An exposed stretch of β-strand poses an awkward chemical problem: greasy side chains sit right beside polar backbone groups, and covering the former risks stripping water from the latter. The site on this target, a DUF2190 domain-containing protein from Actinomycetes, is largely such a stretch, flanked by loops and helices. The binder is a 68-residue helical minibinder.

Target sequence: MFRNIVGVENGRQIVVMDSMSQIERSDRDRIVVAASNGGQESGRMAIGTGCALAVLNDAGIGKDNAGIIGIVRMGDAGLAGVAVSHDSAEISNGMDMWHNGTVSYVNEPAASAGIRVGDNVRTCVSAFAVCFPVGPMSASESSS

Starting binder: GMTNEELLEDFEEAFESLVRAYRQGEIDEEDYIDIFEEAVREWKKMLDPEVAREMAEKYTERAKEVLA

Predicted complex (target, then binder):
Amino acid sequence: MFRNIVGVENGRQIVVMDSMSQIERSDRDRIVVAASNGGQESGRMAIGTGCALAVLNDAGIGKDNAGIIGIVRMGDAGLAGVAVSHDSAEISNGMDMWHNGTVSYVNEPAASAGIRVGDNVRTCVSAFAVCFPVGPMSASESSS
Amino acid sequence: GMTNEELLEDFEEAFESLVRAYRQGEIDEEDYIDIFEEAVREWKKMLDPEVAREMAEKYTERAKEVLA
Repeated sequence: MFRNIVGVENGRQIVVMDSMSQIERSDRDRIVVAASNGGQESGRMAIGTGCALAVLNDAGIGKDNAGIIGIVRMGDAGLAGVAVSHDSAEISNGMDMWHNGTVSYVNEPAASAGIRVGDNVRTCVSAFAVCFPVGPMSASESSS
Repeated sequence: GMTNEELLEDFEEAFESLVRAYRQGEIDEEDYIDIFEEAVREWKKMLDPEVAREMAEKYTERAKEVLA
């Protein structure tokens, strides 16, 4: 399973993973791009870790908004969250999300960072990092 | 899954992003070194052992040159 740091934008580290279950405590304050649906479990993991932004897959949204309800819950907790369209990127393939994902849902904290439906993931991540940059000292505190 | 070649292309992009961040003052030297070492450890897990050793050697030399 793939999990790697793919870049740094305005001091904000970006980690890409094939599954949200790979999230680690070291992902606190990072941008997380995870190829999992945005359901309740993914939302709980994002909130529990305290990542800065989680980018997930809408999984077609589904009955009772099941594919995004975790992202709604993140928003209730003040945590920025977005989903990409299930048509734009595969579940279980984090690099597909990173390269090809197109935002289909944006919660209120993420919208406040200027993220919009229709953005590609690179644009989404860059907008967030510009809005909420990290200084050098904060980045060093997140290492193992 | 991803081939060694695809993984190395993505690592190069990640490394260039890291170098740019350091040179632009977005991260300090300590963070640059720490992030680089973590990225190498994570990417090695995905590569064939011989390829991983070559990648680590090549990029460690490049990372030091950035600091020189």

All structures and effects on binding described here are computed, and none has been measured.

## Step 1: Position 38

Mutating the binder's glutamate 38 to valine is expected to reduce affinity. From helix 2, Glu38 lies against target Ile5 and forms a salt bridge with target Arg30. Valine is shorter, uncharged and less comfortable in a helix, and any of these could matter, though the variant has no reliable binding pose to check. The starting design stays.

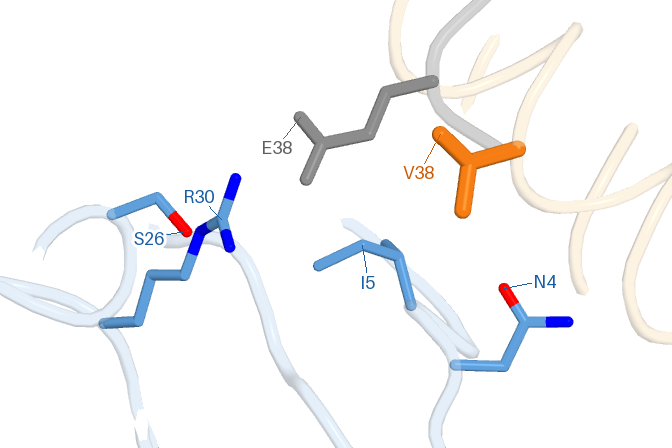
Glutamate 38 to valine, with the old side chain in gray, the new one in orange, and target residues including Ile5 and Arg30 in blue. Each close-up shows one of several predicted models, with close polar atoms joined by dashes; the discussion ignores those that don't recur across predictions.

## Step 2: Positions 21 and 54

Together, alanine 21 to aspartate and glutamate 54 to arginine should reduce predicted affinity sharply. Binder Ala21, in helix 1, rests on target Val8, while Glu54 in helix 3 has no stable target contact. Pressing a carboxylate against valine is the likelier problem, but the mutations are not separated and the variant cannot be placed with confidence. Neither is kept.

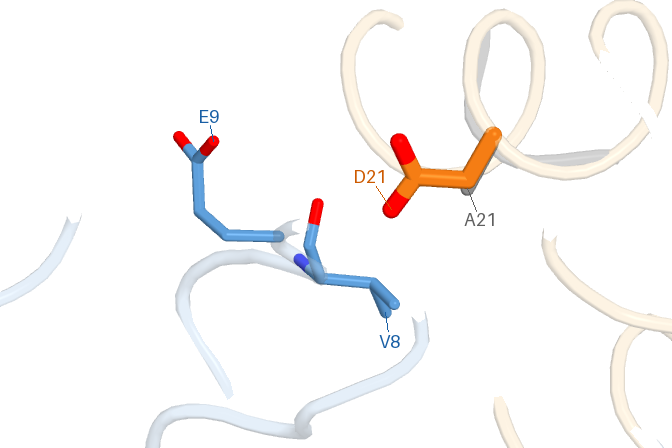
Alanine 21 to aspartate, overlaid on the earlier pose beside target Val8 and Glu9.

## Step 3: Position 17

A large loss of affinity is expected from serine 17 to phenylalanine. This helix 1 serine hydrogen-bonds to the backbone of target Val8. Phenylalanine has no hydroxyl for that bond, and its ring probably cannot fit so near the strand. No dependable pose emerges, and serine stays.

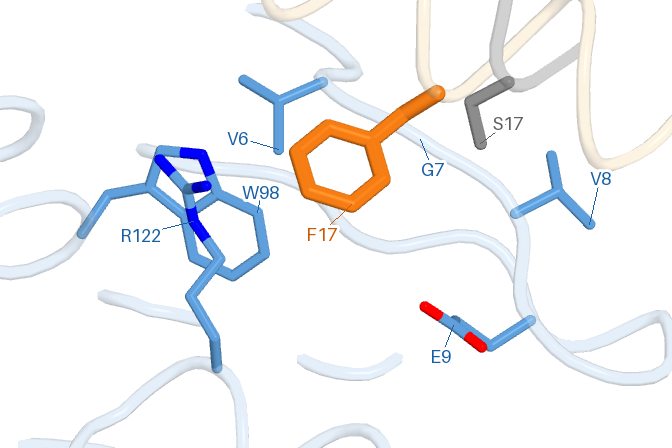
Serine 17 to phenylalanine, with target Val6 through Glu9, Trp98 and Arg122.

## Step 4: Positions 26 and 38

Pairing glutamate 26 to threonine with glutamate 38 to leucine is expected to leave affinity about the same. In the binder's loop, Glu26 touches target Asn10 and hydrogen-bonds to its backbone, whereas Thr26 makes no lasting contact. Leu38 gives up the salt bridge to target Arg30 but covers target Ile5, Val6 and Gly7, and the binder sits in a different pose. Broader nonpolar packing may offset the lost polar contacts. The pair is not carried forward.

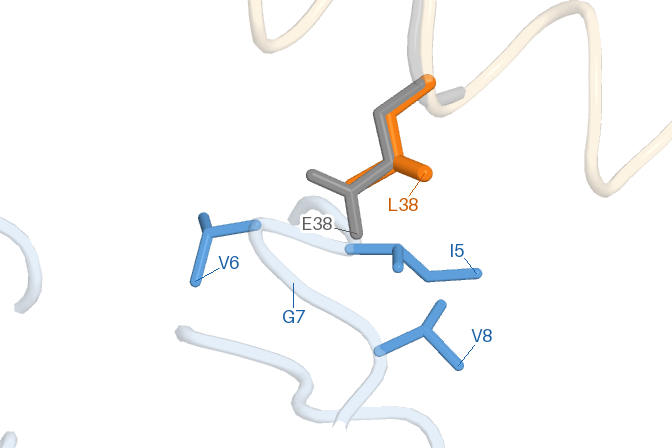
Glutamate 38 to leucine near target Ile5 through Val8, with the old binder overlaid on the new pose.

## Step 5: Position 17

Changing serine 17 to methionine is expected to reduce affinity greatly. Methionine is more flexible than phenylalanine, yet it too adds bulk and removes the hydroxyl that bonds to the backbone of target Val8. Flexibility apparently cannot compensate, although the modelled complex is too uncertain to inspect. Serine is retained.

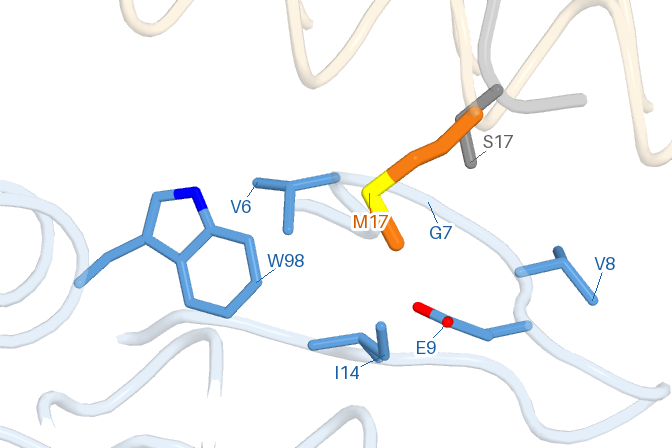
Serine 17 to methionine, with target Val6 through Glu9, Ile14 and Trp98.

## Step 6: Positions 2 and 26

The combination of methionine 2 to isoleucine and glutamate 26 to glutamine is expected to enhance affinity greatly. Near the binder's N-terminus, Met2 lies against target Phe2 and Met95, contacts that Ile2 does not maintain. Gln26 preserves the packing and backbone bond at target Asn10 and adds a hydrogen bond to its side chain. Elsewhere, binder Ser17 settles against target Gly7, and binder Trp43 bonds to the backbone of target Ile5.

An amide can both donate and accept hydrogen bonds, so it plausibly suits this target loop better than a carboxylate, which only accepts. Still, the gain can only be assigned to the pair. Both mutations enter the best design so far.

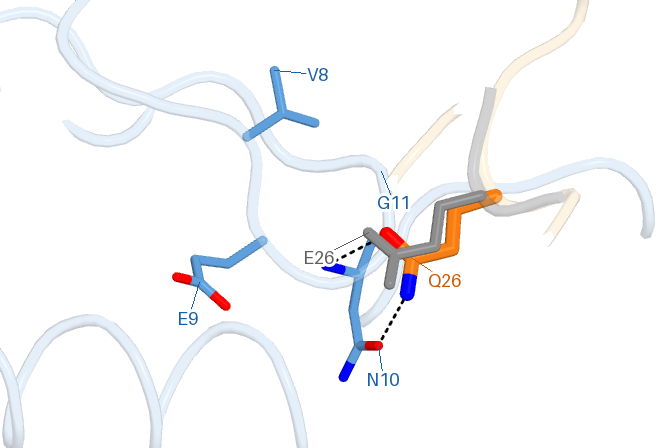
Glutamate 26 to glutamine beside target Val8, Glu9, Asn10 and Gly11.

## Step 7: Position 31

Affinity is expected to rise again with aspartate 31 to lysine. Asp31, in helix 2, has no persistent partner on the target, and Lys31 only grazes target Gln13. So slight a contact hardly explains the gain, which might instead come from easing charge repulsion on this very acidic binder. Lys31 is carried forward.

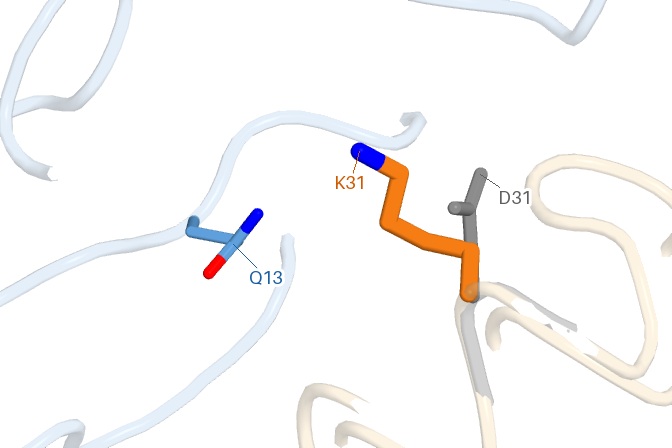
Aspartate 31 to lysine near target Gln13.

## Step 8: Position 39

Mutating alanine 39 to threonine is expected to reduce affinity. Either residue in this helix 2 position just brushes target Asn4 and Ile5, but the variant loses the bond from binder Gln26 to the side chain of target Asn10. The β-branched threonine may disturb the helix enough to shift the loop before it. Alanine stays.

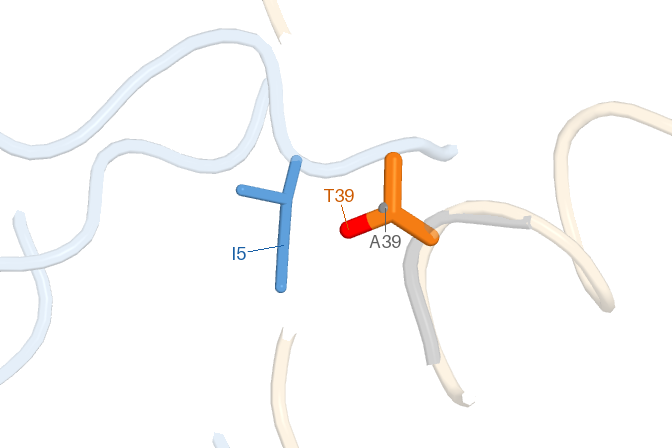
Alanine 39 to threonine near target Ile5.

## Step 9: Position 17

Tried on the best design so far, serine 17 to phenylalanine again brings a steep fall in predicted affinity. Ser17 now nestles against target Gly7 as well as bonding to the backbone of target Val8. Glycine lets a helix approach closely, which probably leaves no space for a ring. The variant has no trustworthy pose and is dropped.

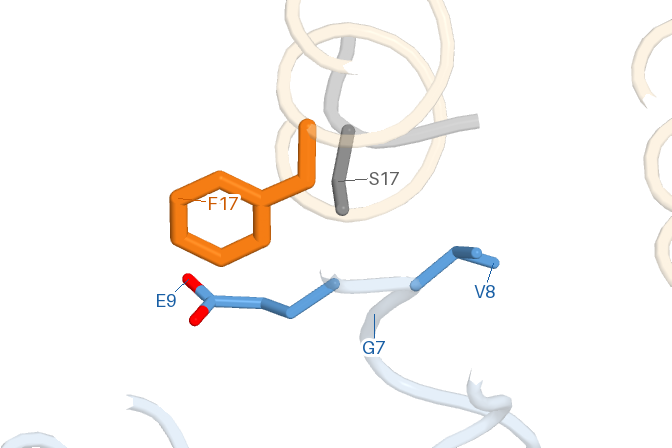
Serine 17 to phenylalanine beside target Gly7, Val8 and Glu9.

## Step 10: Position 14

Enlarging alanine 14 to leucine is expected to reduce affinity substantially. Ala14, in helix 1, sits on target Val6, and leucine reaches target Ile5 too. However, binder Ser17 loses contact with target Gly7, and binder Gln26 loses its bond to the backbone of target Asn10. The larger side chain seems to act as a wedge, gaining local contact at the expense of the wider fit. Alanine is kept.

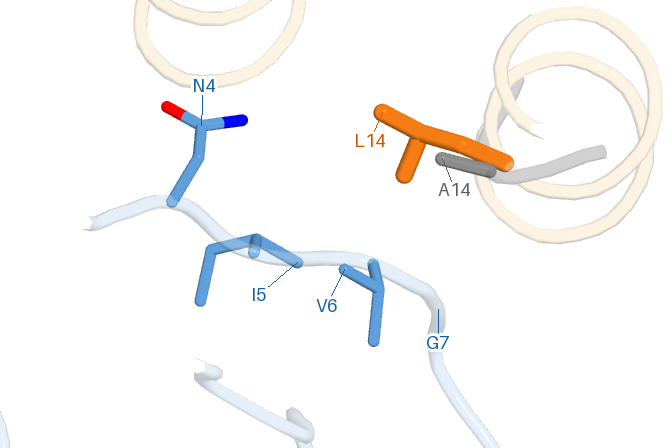
Alanine 14 to leucine, with target Asn4 through Gly7.

## Step 11: Position 31

With lysine 31 to tyrosine, a large drop in affinity is expected. The lysine's glancing contact with target Gln13 disappears, and tyrosine finds no steady replacement. The contacts do not account for an effect this size, though a benefit from positive charge would fit lysine outranking both aspartate and tyrosine. Lys31 remains.

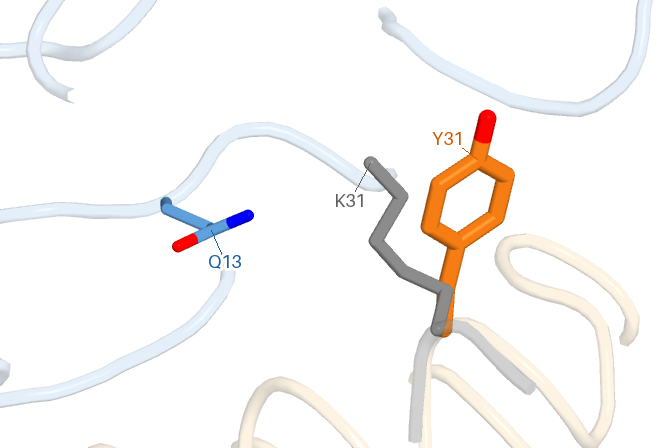
Lysine 31 to tyrosine near target Gln13.

## Step 12: Position 14

Changing alanine 14 to proline is expected to reduce affinity severely. Proline still touches target Val6, but binder Asp10 loses its hydrogen bond to target His99, Ser17 leaves target Gly7, and Gln26 loses its bond to the side chain of target Asn10. Binder Glu42 now meets target Arg3 and comes close to the like-charged target Glu24. Proline lacks a backbone NH, so a distorted helix 1 could explain these scattered changes. The mutation is discarded.

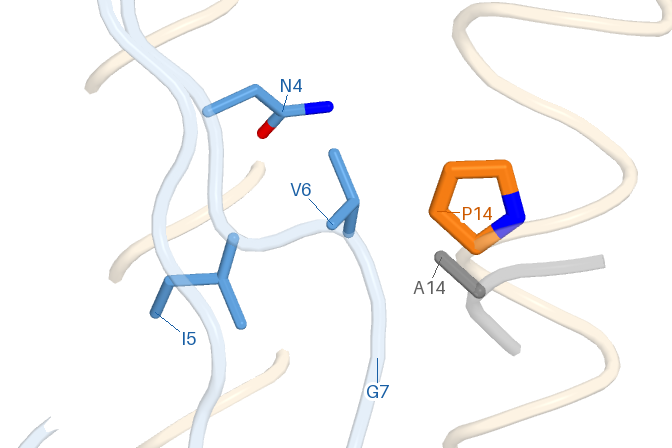
Alanine 14 to proline, with target Asn4 through Gly7.

## Step 13: Positions 10 and 17

Much weaker binding is predicted when aspartate 10 to alanine accompanies serine 17 to arginine. In helix 1, Asp10 leans on target Met95 and hydrogen-bonds to target His99, a bond that alanine's methyl cannot make. Arginine puts a long, charged chain where serine fits against target Gly7 and Val8. The other bulky replacements at 17 make arginine a suspect, but the pose is unresolved and the cost of Ala10 alone is unknown. Neither is kept.

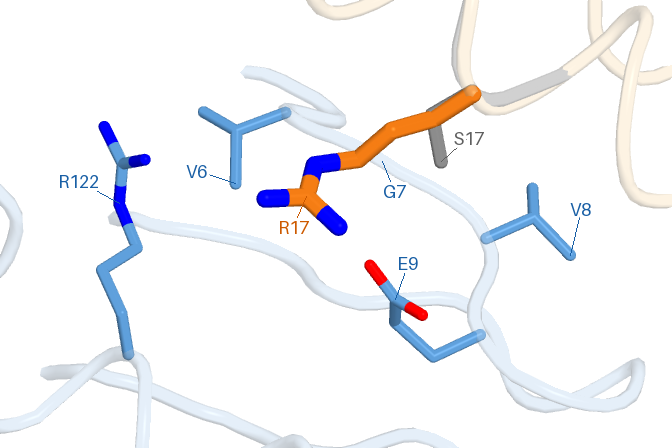
Serine 17 to arginine, overlaid on the earlier pose with target Val6 through Glu9 and Arg122.

## Step 14: Position 26

The mutation of glutamine 26 to lysine is expected to reduce affinity markedly. Gln26 lies against target Asn10 and bonds to its side chain and backbone, and in this comparison also to the backbone of target Gly11. Lysine's ammonium group can only donate hydrogen bonds and is costly to pull out of water, so it probably cannot reproduce that network. No convincing pose is found, and glutamine stays.

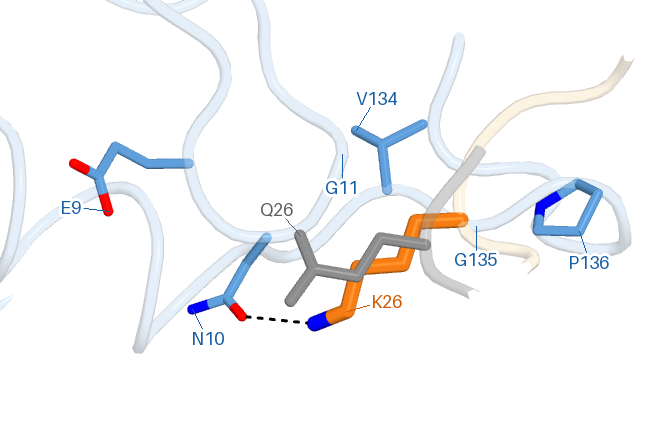
Glutamine 26 to lysine, with target Glu9 through Gly11 and Val134 through Pro136.

## Step 15: Position 14

Expected affinity falls a long way with alanine 14 to threonine. Thr14 keeps the contact with target Val6 and even adds a hydrogen bond to its backbone. Meanwhile, the binder loses Ser17's packing on target Gly7, Gln26's bond to the side chain of target Asn10, and Trp43's bond to the backbone of target Ile5. Like leucine and proline, threonine may simply take up too much room here. Ala14 is retained.

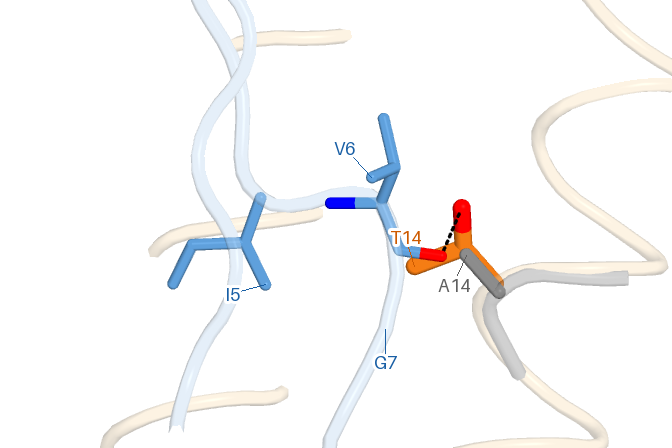
Alanine 14 to threonine beside target Ile5, Val6 and Gly7.

## Step 16: Position 42

Converting glutamate 42 to glutamine is expected to enhance affinity. From helix 2, both residues rest against target Asn4, but glutamine also hydrogen-bonds to the backbone of target Ile5. The amide supplies a donor and removes a charge with almost no change in size, which probably lets it satisfy the strand without disturbing the fit. Gln42 joins the best design so far.

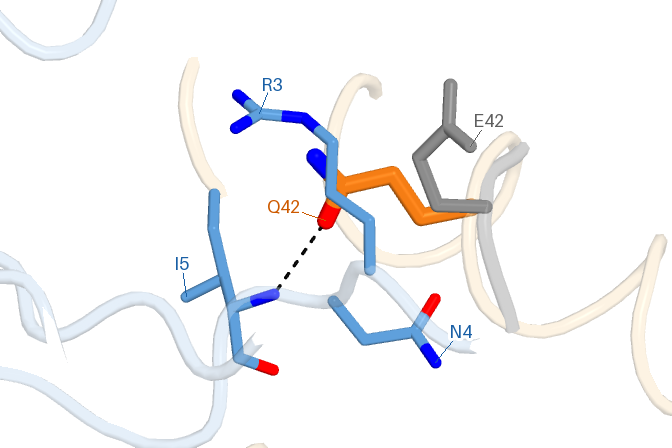
Glutamate 42 to glutamine beside target Arg3, Asn4 and Ile5.

## Step 17: Position 24

Little change in affinity is expected from glutamine 24 to serine. Neither residue, at the end of helix 1, engages the target consistently, so exchanging one neutral polar side chain for another presumably leaves the interface alone. The design keeps Gln24.

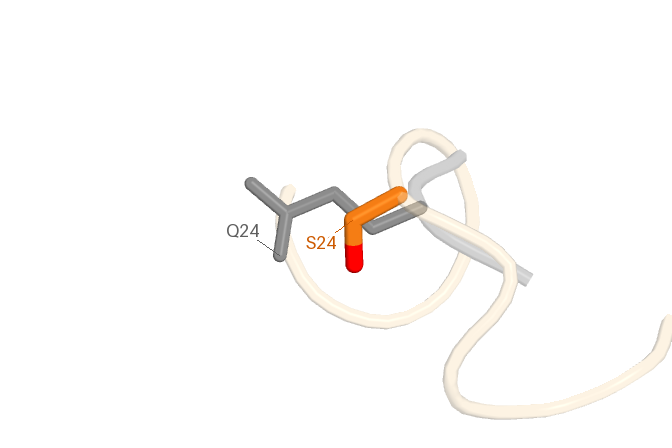
Glutamine 24 to serine, with no target residue near enough to draw.

## Step 18: Position 42

Mutating glutamine 42 to phenylalanine is expected to reduce affinity strongly. Gln42 contacts target Asn4 and bonds to the backbone of target Ile5. A phenyl ring cannot make that bond and may crowd these polar groups, although the variant's placement is too uncertain to confirm it. Glutamine stays.

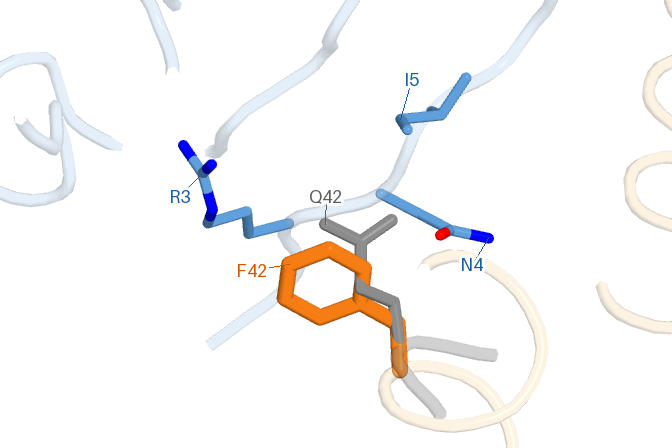
Glutamine 42 to phenylalanine beside target Arg3, Asn4 and Ile5.

## Step 19: Positions 26 and 43

Combining glutamine 26 to glutamate with tryptophan 43 to tyrosine gives a large predicted loss of affinity. Glutamate removes the amide donor facing target Asn10. In helix 2, Trp43 covers target Phe2 and Asn4 and bonds to the backbone of target Ile5, and tyrosine's smaller ring and differently placed donor may not do both jobs. The variant lacks a reliable pose, and the loss cannot be divided between the mutations. Both are dropped.

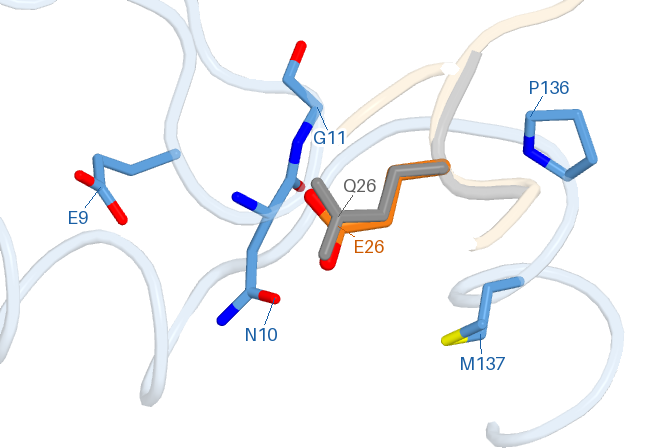
Glutamine 26 to glutamate, overlaid on the earlier pose with target Glu9 through Gly11, Pro136 and Met137.

## The best design and what the target wants

The best design overall comes from step 16 and carries methionine 2 to isoleucine, glutamate 26 to glutamine, aspartate 31 to lysine and glutamate 42 to glutamine. Its interface is modelled with confidence, and it is expected to bind far more tightly than the starting design.

Final binder: GITNEELLEDFEEAFESLVRAYRQGQIDEEKYIDIFEEAVRQWKKMLDPEVAREMAEKYTERAKEVLA

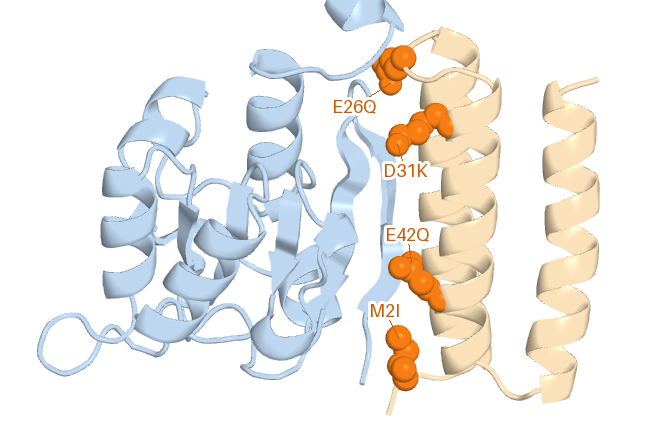
The final complex, with the target in pale blue, the binder in pale orange, and side chains that differ from the start as orange spheres.

The predictions favor small residues where helix 1 meets the target strand: Ala14 on target Val6, Ser17 against target Gly7 and the Val8 backbone, and Ala21 on target Val8. They also favor neutral amides facing exposed polar groups, with Gln26 at target Asn10 and Gln42 at the backbone of target Ile5. Lysine is preferred at binder position 31, for reasons the contacts leave open.

Larger nonpolar binder residues complete the modelled interface, with Leu18 on target Val8, Ile35 across target Ile5, Val8 and Gln13, and Trp43 and Met46 on target Phe2. Binder Asp10, Glu13 and Glu38 pair with target His99, Arg122 and Arg30, respectively. Of these supporting positions, only 38 is mutated alone, and there glutamate is favored over valine.

The predictions argue against bulk at binder positions 14 and 17, proline at 14, threonine at 39, lysine at 26, tyrosine at 31, phenylalanine at 42 and, less certainly, a negative charge at 21. On this site, they favor an added contact when the close fit and hydrogen bonds along the rest of the strand survive it.